# Mutating a nanobody against a GntR family regulator

The target is a GntR family transcriptional regulator from Kordiimonadales, possibly a single domain of it: MEIEIDTESITPVYEQIAQQVKAAVLNGTLPVGTSMPVIRQLARDLAVNHNTVAKAYRLLELQRVTQSAGRNGTRIHDRARMNILHNNTEDARYKLDELLNSFEEKGMSASDIRALLETQIMHLKKTLLV

The starting nanobody, numbered sequentially along its chain, is: QVQLQESGGGLVQSGGSLRLSCAASRNISSFNDMGWYRQAPGNQRELVASIYSSGIIDYVDSVKGRFTISRDIAENTVYLQMNSLNPEDTAVYYCKGFELYGTTGSEYWGKGTQVTVSS

The two are predicted to dock like this:
Amino acid sequence: MEIEIDTESITPVYEQIAQQVKAAVLNGTLPVGTSMPVIRQLARDLAVNHNTVAKAYRLLELQRVTQSAGRNGTRIHDRARMNILHNNTEDARYKLDELLNSFEEKGMSASDIRALLETQIMHLKKTLLV
Amino acid sequence: QVQLQESGGGLVQSGGSLRLSCAASRNISSFNDMGWYRQAPGNQRELVASIYSSGIIDYVDSVKGRFTISRDIAENTVYLQMNSLNPEDTAVYYCKGFELYGTTGSEYWGKGTQVTVSS
Repeated sequence: MEIEIDTESITPVYEQIAQQVKAAVLNGTLPVGTSMPVIRQLARDLAVNHNTVAKAYRLLELQRVTQSAGRNGTRIHDRARMNILHNNTEDARYKLDELLNSFEEKGMSASDIRALLETQIMHLKKTLLV
Repeated sequence: QVQLQESGGGLVQSGGSLRLSCAASRNISSFNDMGWYRQAPGNQRELVASIYSSGIIDYVDSVKGRFTISRDIAENTVYLQMNSLNPEDTAVYYCKGFELYGTTGSEYWGKGTQVTVSS
């Protein structure tokens, strides 16, 4: 598992860790049932505070990306991929709501917003077909 | 505290259909996901189908195309339509809900409903 920490990012380090674990699950480099490194080992490897790694692990378990295996430590959850997709969809919905509210506050009409979104969706289809 | 109550189980002949219902004691829109698990004698409880609040649906391979999970938020009810049943579908079917509130995750289970498929 390869994790890179960007200390200049506005994203907290524990979130950077969690997001890269999720990405590894989605791209298949962390299969279902794979053991996560012991917290102290990962903290040493990344040169970060163990509490930061512990916070990342608590977030991953809460989101059911990982699950406790008791004496066997922490493992990738059996349904991790579906749980990640759900979590990502809800995060995207939240961010979209914030964006749409800001457009309305700036005086955009419903028809203006619809036209903008249709254009952006069309652009996305071109990108995905490349 | 949430109570989940299953109904709709019973005895049915192979090839038949059943519809399971799971009524929740409160608003199901707050659940991260709800779904159905089953347990045959001597086996571990296994996922059958799950529906997330995002609308994402997860089926195990053995039921794809035969079972359909759905929900009615106004009635606080989750359904499992089971078609083309075979004897291997015989099990106790449990409703499960998962709720994430702040930093606390809670699982809720129904008492189960028996589904028996005769050959």

All structures and binding outcomes here are computed predictions, with no experiments behind them.

Trial 1. Q: What do Y52->E and Y59->H do to the starting design, our first parent? In CDR2, Y52 packs against the target's M82, N83 and H86 and hydrogen-bonds to N83, while Y59 grazes its R79. A: Predicted binding is much weaker, and the model cannot place the variant reliably. The likelier cause is at position 52, where a charged glutamate would cover the target's helix poorly compared with a broad ring.

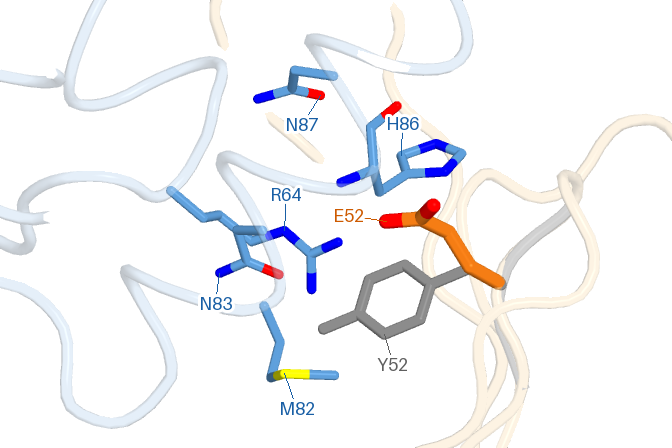
Y52->E overlaid on the parent's pose near the target's M82, N83 and H86, with the old side chain gray, the new one orange and target residues blue, as in all close-ups. Here and below, any dashes link polar atoms that lie close in one sampled model; the text follows the consensus of the predictions, so the two can differ.

Trial 2. Q: How does Y52->D fare with F98->L? Y52 lies against the target's helix, and F98, in CDR3, rests on the target's loop residue R64. A: The pair is predicted to bind far worse, with no convincing pose. Aspartate is even shorter than glutamate and probably leaves Y52's patch uncovered, though F98 changes too and the effects cannot be separated.

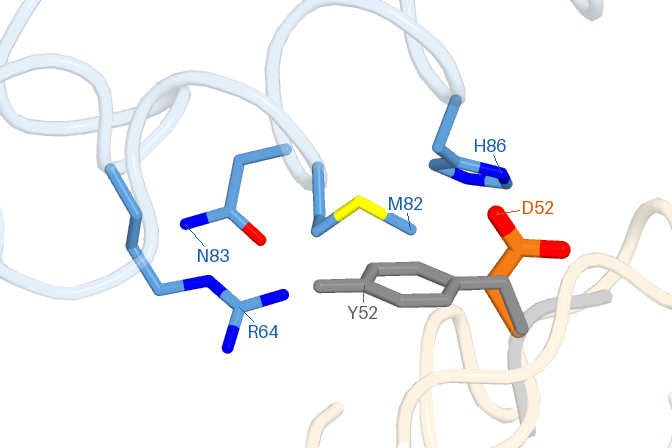
Y52->D overlaid on the parent's pose, with the target's R64, M82, N83 and H86.

Trial 3. Q: What about S54->D and D58->E, both in CDR2? S54 hydrogen-bonds to the target's H86 and sits against H86 and T89. D58 forms a salt bridge with the target's R79 and touches M82. A: The combination is computed to be highly unfavorable, and its placement is uncertain. Aspartate at 54 may be repelled by the target's nearby E90, while glutamate at 58 keeps the charge but may reach too far.

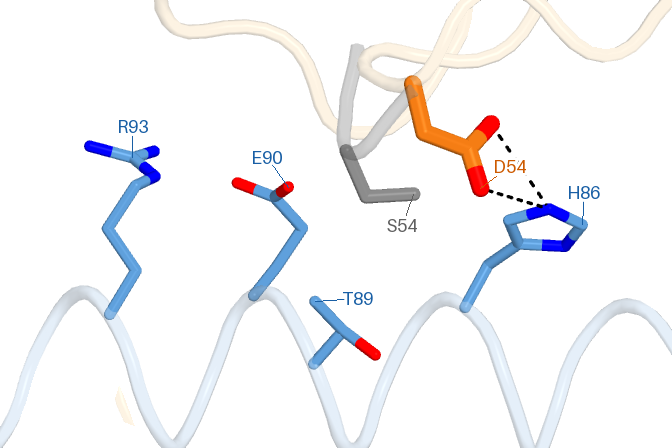
S54->D beside the target's H86, T89, E90 and R93.

Trial 4. Q: What happens with S53->L and L100->F? S53 in CDR2 brushes the target's H86 and E90, and L100 in CDR3 leans on its L62. A: This is predicted to weaken binding severely, leaving no dependable pose. Both mutations add bulk, so crowding is plausible, and leucine at 53 would also bring a greasy group near polar target residues.

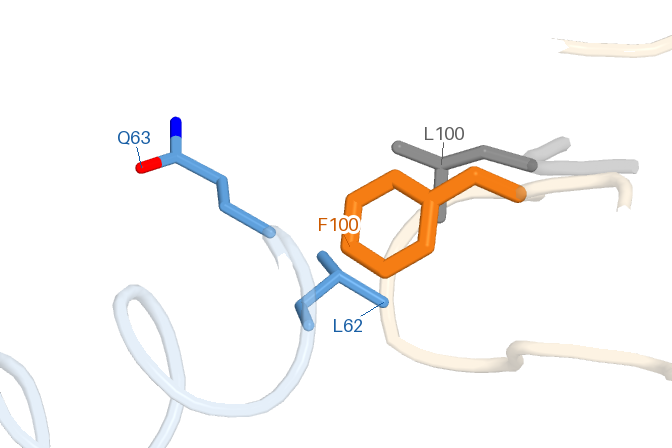
L100->F overlaid on the parent's pose, next to the target's L62 and Q63.

Trial 5. Q: And if L100->F is paired with S54->N? These replace the leucine on the target's L62 and the serine bonded to its H86. A: Predicted binding is again far weaker, with no settled arrangement. Asparagine can hydrogen-bond but needs more room than serine. The shared L100->F could also explain both this trial and the previous one, although it never appears alone.

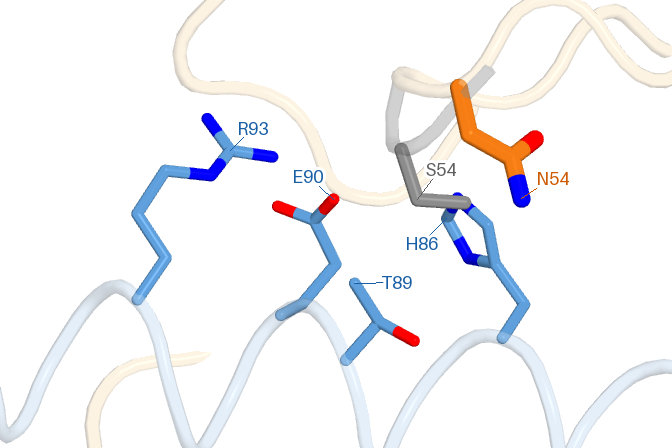
S54->N among the target's H86, T89, E90 and R93.

Trial 6. Q: What follows from Y52->V and L100->E? The old residues contact the target at M82, N83 and H86 and at L62, respectively. A: The mutations are expected to reduce affinity sharply, and no clear complex emerges. Valine is hydrophobic but lacks tyrosine's reach and hydroxyl, and glutamate is a poor partner for a leucine. Either could be responsible.

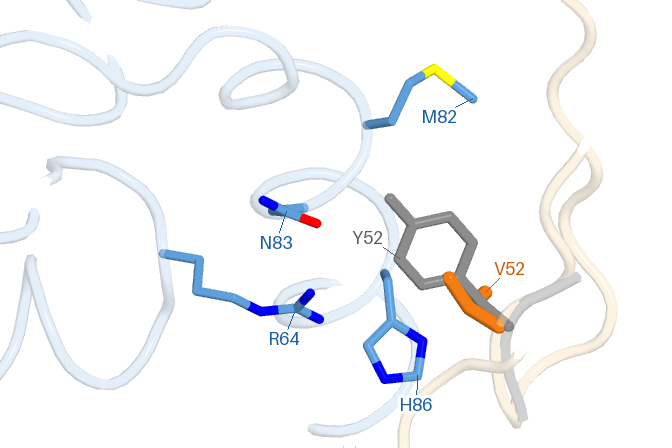
Y52->V overlaid on the parent's pose, facing the target's M82, N83 and H86.

Trial 7. Q: How does CDR3 respond to L100->I and T104->P? L100 packs against the target's L62, which T104 only skims. A: The variant is predicted to bind much worse and cannot be positioned with confidence. Isoleucine is a modest change, whereas proline restricts the backbone and removes its amide hydrogen. A reshaped loop is a reasonable guess.

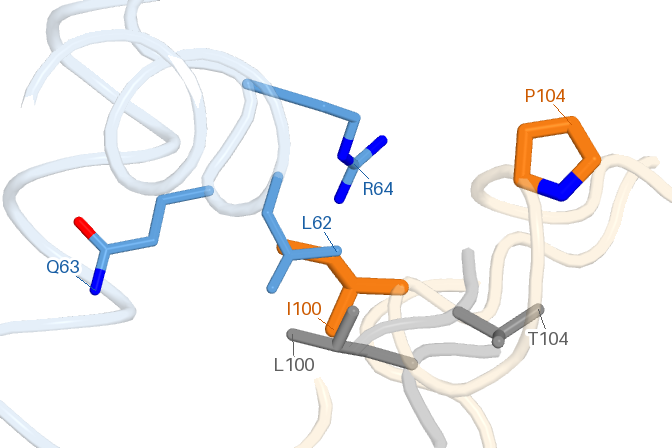
L100->I and T104->P overlaid on the parent's pose, near the target's L62, Q63 and R64.

Trial 8. Q: What do N32->Y and G102->K bring? N32 in CDR1 hydrogen-bonds to the target's H86, and G102 in CDR3 lightly touches its L62. A: Predicted binding is stronger, and this variant becomes the parent. Y32 lies against the target's R64 and H86, while K102 still only grazes L62. The binder's D33 moves its salt bridge from R64 to the target's R79, which also gains packing and a hydrogen bond from Y52. The binder's K96 no longer sits near the like-charged R64, and its I56 loses packing against H86. A ring suits the flat faces of arginine and histidine, so Y32 seems the likelier contributor, though it is not isolated.

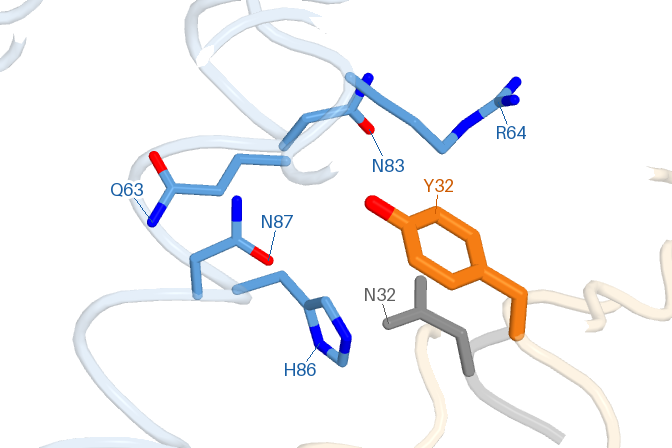
N32->Y with the target's R64, N83, H86 and N87.

Trial 9. Q: What is the effect of Y32->F with D58->R? Y32 rests on the target's R64 and H86, and D58 pairs with its R79 and touches M82. A: The change is computed to be very unfavorable, with no trustworthy pose. Arginine at 58 would turn an attraction to R79 into a repulsion. That seems more disruptive than removing Y32's hydroxyl, but both may matter.

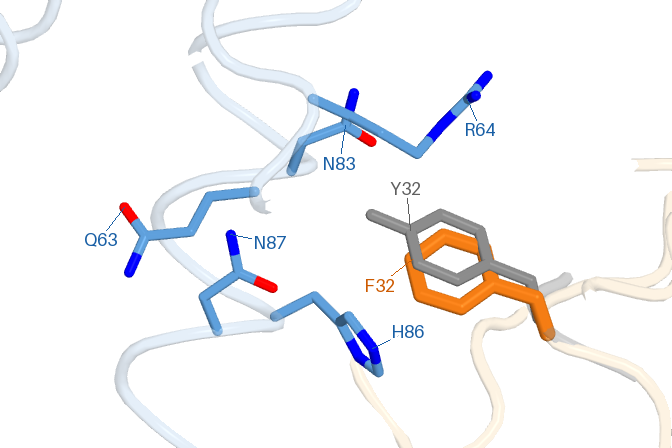
Y32->F overlaid on the parent's pose, near the target's R64, H86 and N87.

Trial 10. Q: How does this parent take Y52->E and I56->F? Y52 now hydrogen-bonds to the target's R79 and N83 and packs against both, plus M82 and H86. I56 in CDR2 has only glancing contact with the target's M82, L85, H86 and T89. A: Predicted binding is far weaker, and the pose is unresolved. Glutamate could in principle pair with R79, but it probably cannot replace the ring's packing. Phenylalanine's share in the result is unknown.

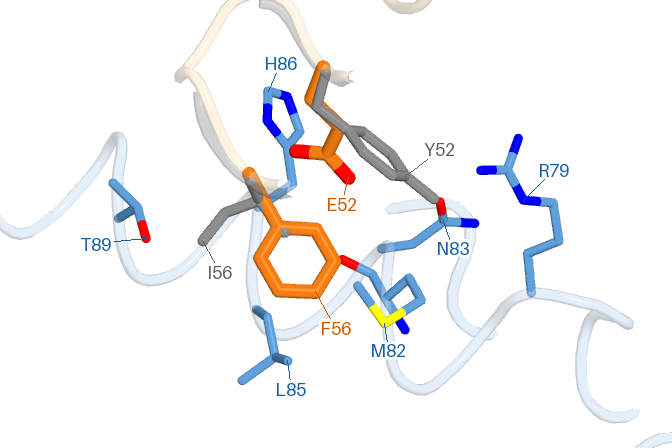
Y52->E and I56->F overlaid on the parent's pose, with the target's R79, M82, L85 and H86.

Trial 11. Q: What if Y52->V comes with D58->L? Both old residues bond to the target's R79 and lie against its M82. A: These mutations are predicted to weaken binding greatly, and the model finds no firm placement. Aliphatic side chains might suit methionine, but neither can accept a hydrogen bond, so R79 would lose two polar partners at once.

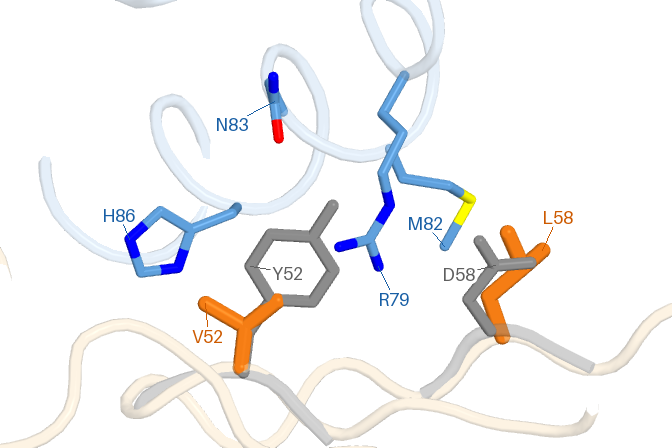
Y52->V and D58->L overlaid on the parent's pose, near the target's R79, M82, N83 and H86.

Trial 12. Q: Where do Y52->L and S54->R lead? Y52 spans the target's R79, M82, N83 and H86, while S54 bonds to H86 and nestles against H86, T89 and E90. A: The pair is expected to reduce affinity substantially, without a credible pose. Leucine cannot make Y52's hydrogen bonds. Arginine might complement the target's E90, but may be too large for a spot that serine fills.

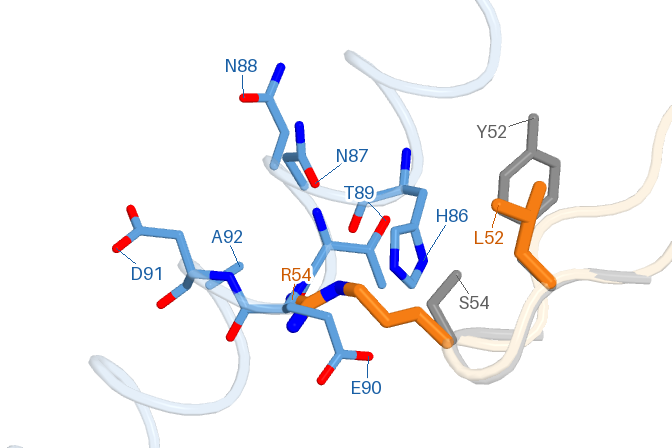
S54->R and Y52->L overlaid on the parent's pose, with the target's H86, T89 and E90.

Trial 13. Q: What comes of I56->L and Y101->D? I56 sits loosely by the target's M82, L85, H86 and T89, and Y101 in CDR3 makes no consistent target contact. A: The variant is predicted to bind better and takes over as the parent. L56 packs against the target's L85 and H86, D101 has no lasting contact, and the binder's Y52 loses its packing on the target's N83 but keeps the hydrogen bond. Leucine branches farther from the backbone than isoleucine, which may fit this helix better. An indirect effect of D101 remains possible.

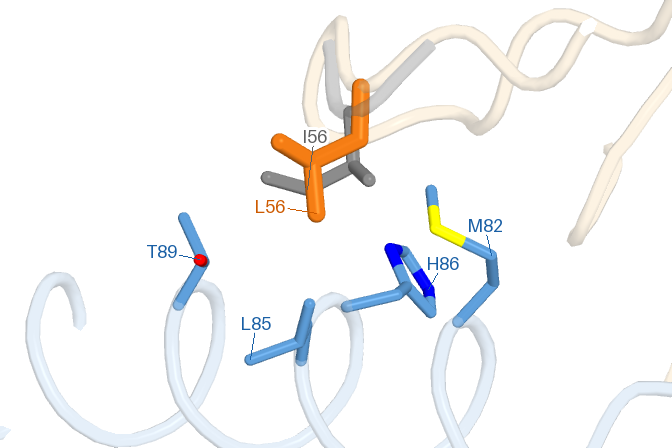
I56->L beside the target's M82, L85, H86 and T89.

Trial 14. Q: What do the adjacent mutations Y52->N and S53->N do? Y52 bonds to the target's R79 and N83 and covers M82 and H86, while S53 just reaches H86. A: Predicted binding is much weaker, with no reliable model of the complex. Asparagine is polar but probably too short to do tyrosine's job. Every replacement of Y52 has come with a large predicted loss, though always alongside a second mutation.

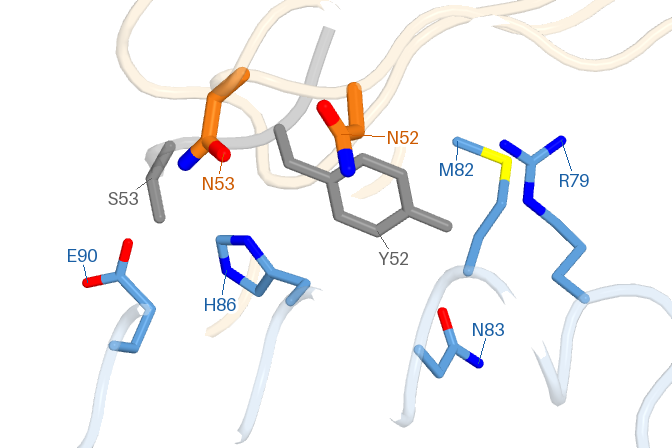
Y52->N and S53->N with the target's R79, M82, N83, H86 and E90.

Trial 15. Q: How do F98->A and E107->D play out in CDR3? F98 lies on the target's R64, and E107 has no persistent target contact. A: Predicted binding is about the same, so the parent stays. A98 only grazes R64, but the backbone of the binder's E99 now hydrogen-bonds to it. The binder's Y37 replaces its S50 in bonding to the target's R79, and Y52 regains packing on the target's N83. D107 makes no regular contact. The new interactions may offset the missing ring.

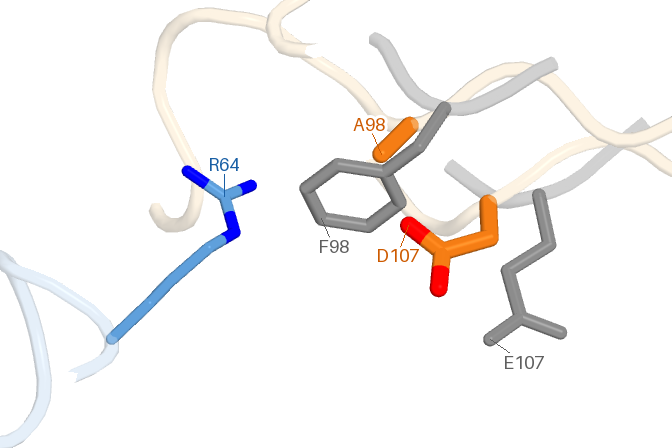
F98->A and E107->D with the target's R64.

Trial 16. Q: What about F98->A with S106->D? F98 packs against the target's R64, while S106 in CDR3 has no stable target contact. A: The pair is expected to leave affinity essentially unchanged and is not kept. Neither new residue engages the target steadily. The E99 backbone bond to R64 and Y52's packing on N83 appear again, and the binder's K96 approaches the target's like-charged R79. F98's ring looks dispensable in this parent.

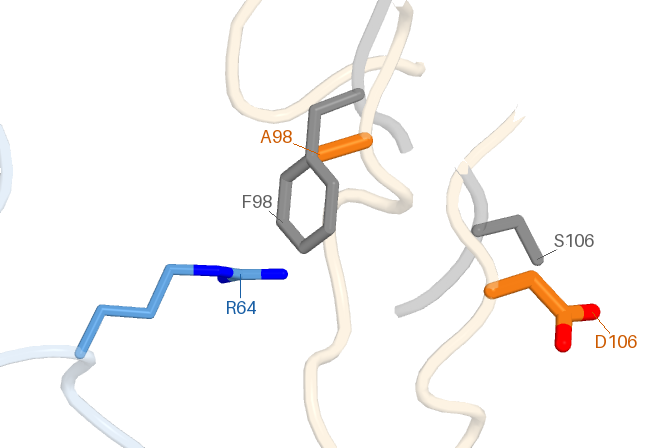
F98->A and S106->D with the target's R64.

Trial 17. Q: And F98->A with L100->I? F98 rests on the target's R64, and in this parent L100 only brushes its L62 and R64. A: The variant is predicted to bind about as well as the parent, which remains in place. A98 skims R64, while the binder's E99 and I100 make backbone hydrogen bonds to it. The binder's S54 adds a backbone bond to the target's R93, and Y52 packs on N83 again. Tolerance of isoleucine here points toward the proline in trial 7, although that trial had a different parent.

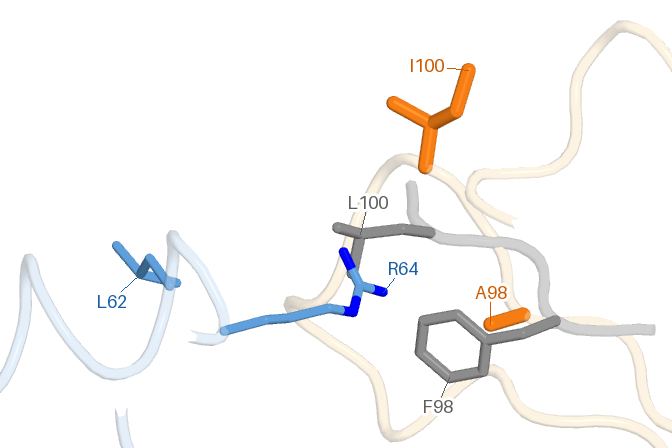
L100->I and F98->A near the target's L62 and R64.

Trial 18. Q: What happens when F98->A joins G105->A? F98 contacts the target's R64, and G105 in CDR3 has no regular hold on the target. A: This is computed to be unfavorable, and the parent is retained. A98 loses steady contact and A105 grazes R64. The binder's E107 gains a salt bridge to R64 and Y52 packs on the target's N83, but the binder's K96 comes close to R64's positive charge and T103 loses its packing on the target's L62. Since F98->A is tolerated with three other partners, G105->A is the likelier cause, perhaps because the loop needs glycine's flexibility.

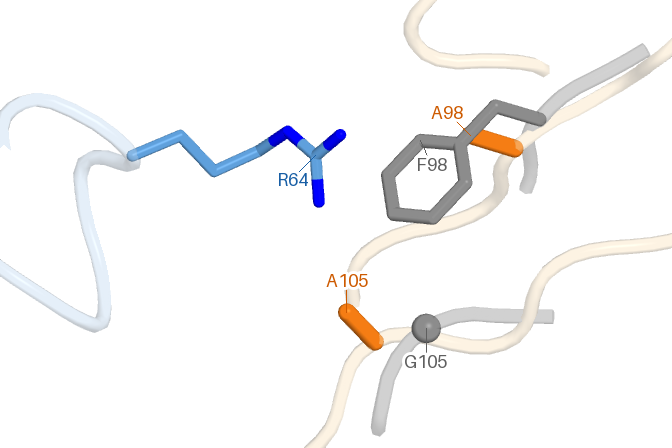
F98->A and G105->A with the target's R64.

The best design overall comes from trial 13 and carries N32->Y, I56->L, Y101->D and G102->K. It is predicted to bind far better than the start, with moderate confidence in the modelled interface. Its sequence is: QVQLQESGGGLVQSGGSLRLSCAASRNISSFYDMGWYRQAPGNQRELVASIYSSGLIDYVDSVKGRFTISRDIAENTVYLQMNSLNPEDTAVYYCKGFELDKTTGSEYWGKGTQVTVSS

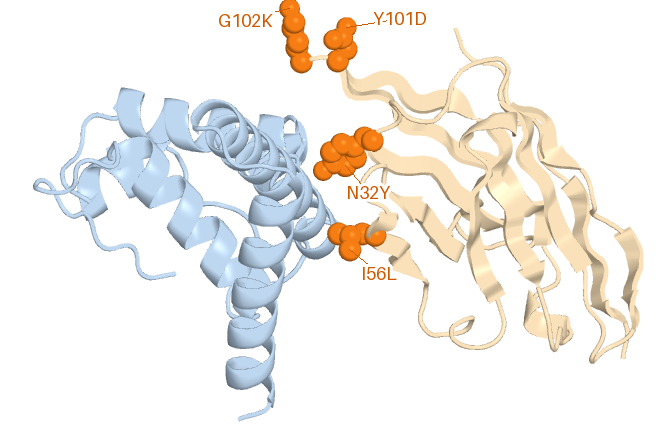
The final complex, with the target pale blue, the binder pale orange and side chains that differ from the start as orange spheres.

So what does this target want from a binder? The predictions favor covering its helical stretch from M82 to E90, chiefly with CDR2. The binder's Y52 supplies a ring for M82 and H86 along with hydrogen bonds to R79 and N83. A second tyrosine at binder position 32 lies against the target's R64, N83 and H86 and, in the final model, hydrogen-bonds to N87. Leucine at 56 suits the target's L85 and H86, and a small serine at 54 bonds to H86 while fitting against T89 and E90.

The target's R79 is best served in these models by acidic and polar partners: salt bridges from the binder's D33 and D58, and hydrogen bonds from S50 and Y52. CDR3 contributes T103 against the target's L62 and F98 against R64, though alanine can stand in at 98.

Because mutations come in pairs, the cautions are inferences. The predictions argue against non-aromatic residues at binder position 52, larger side chains at 53 and 54, and replacing the aspartate at 58. In CDR3, they discourage phenylalanine or glutamate at 100, and changes that could stiffen the loop at 104 or 105.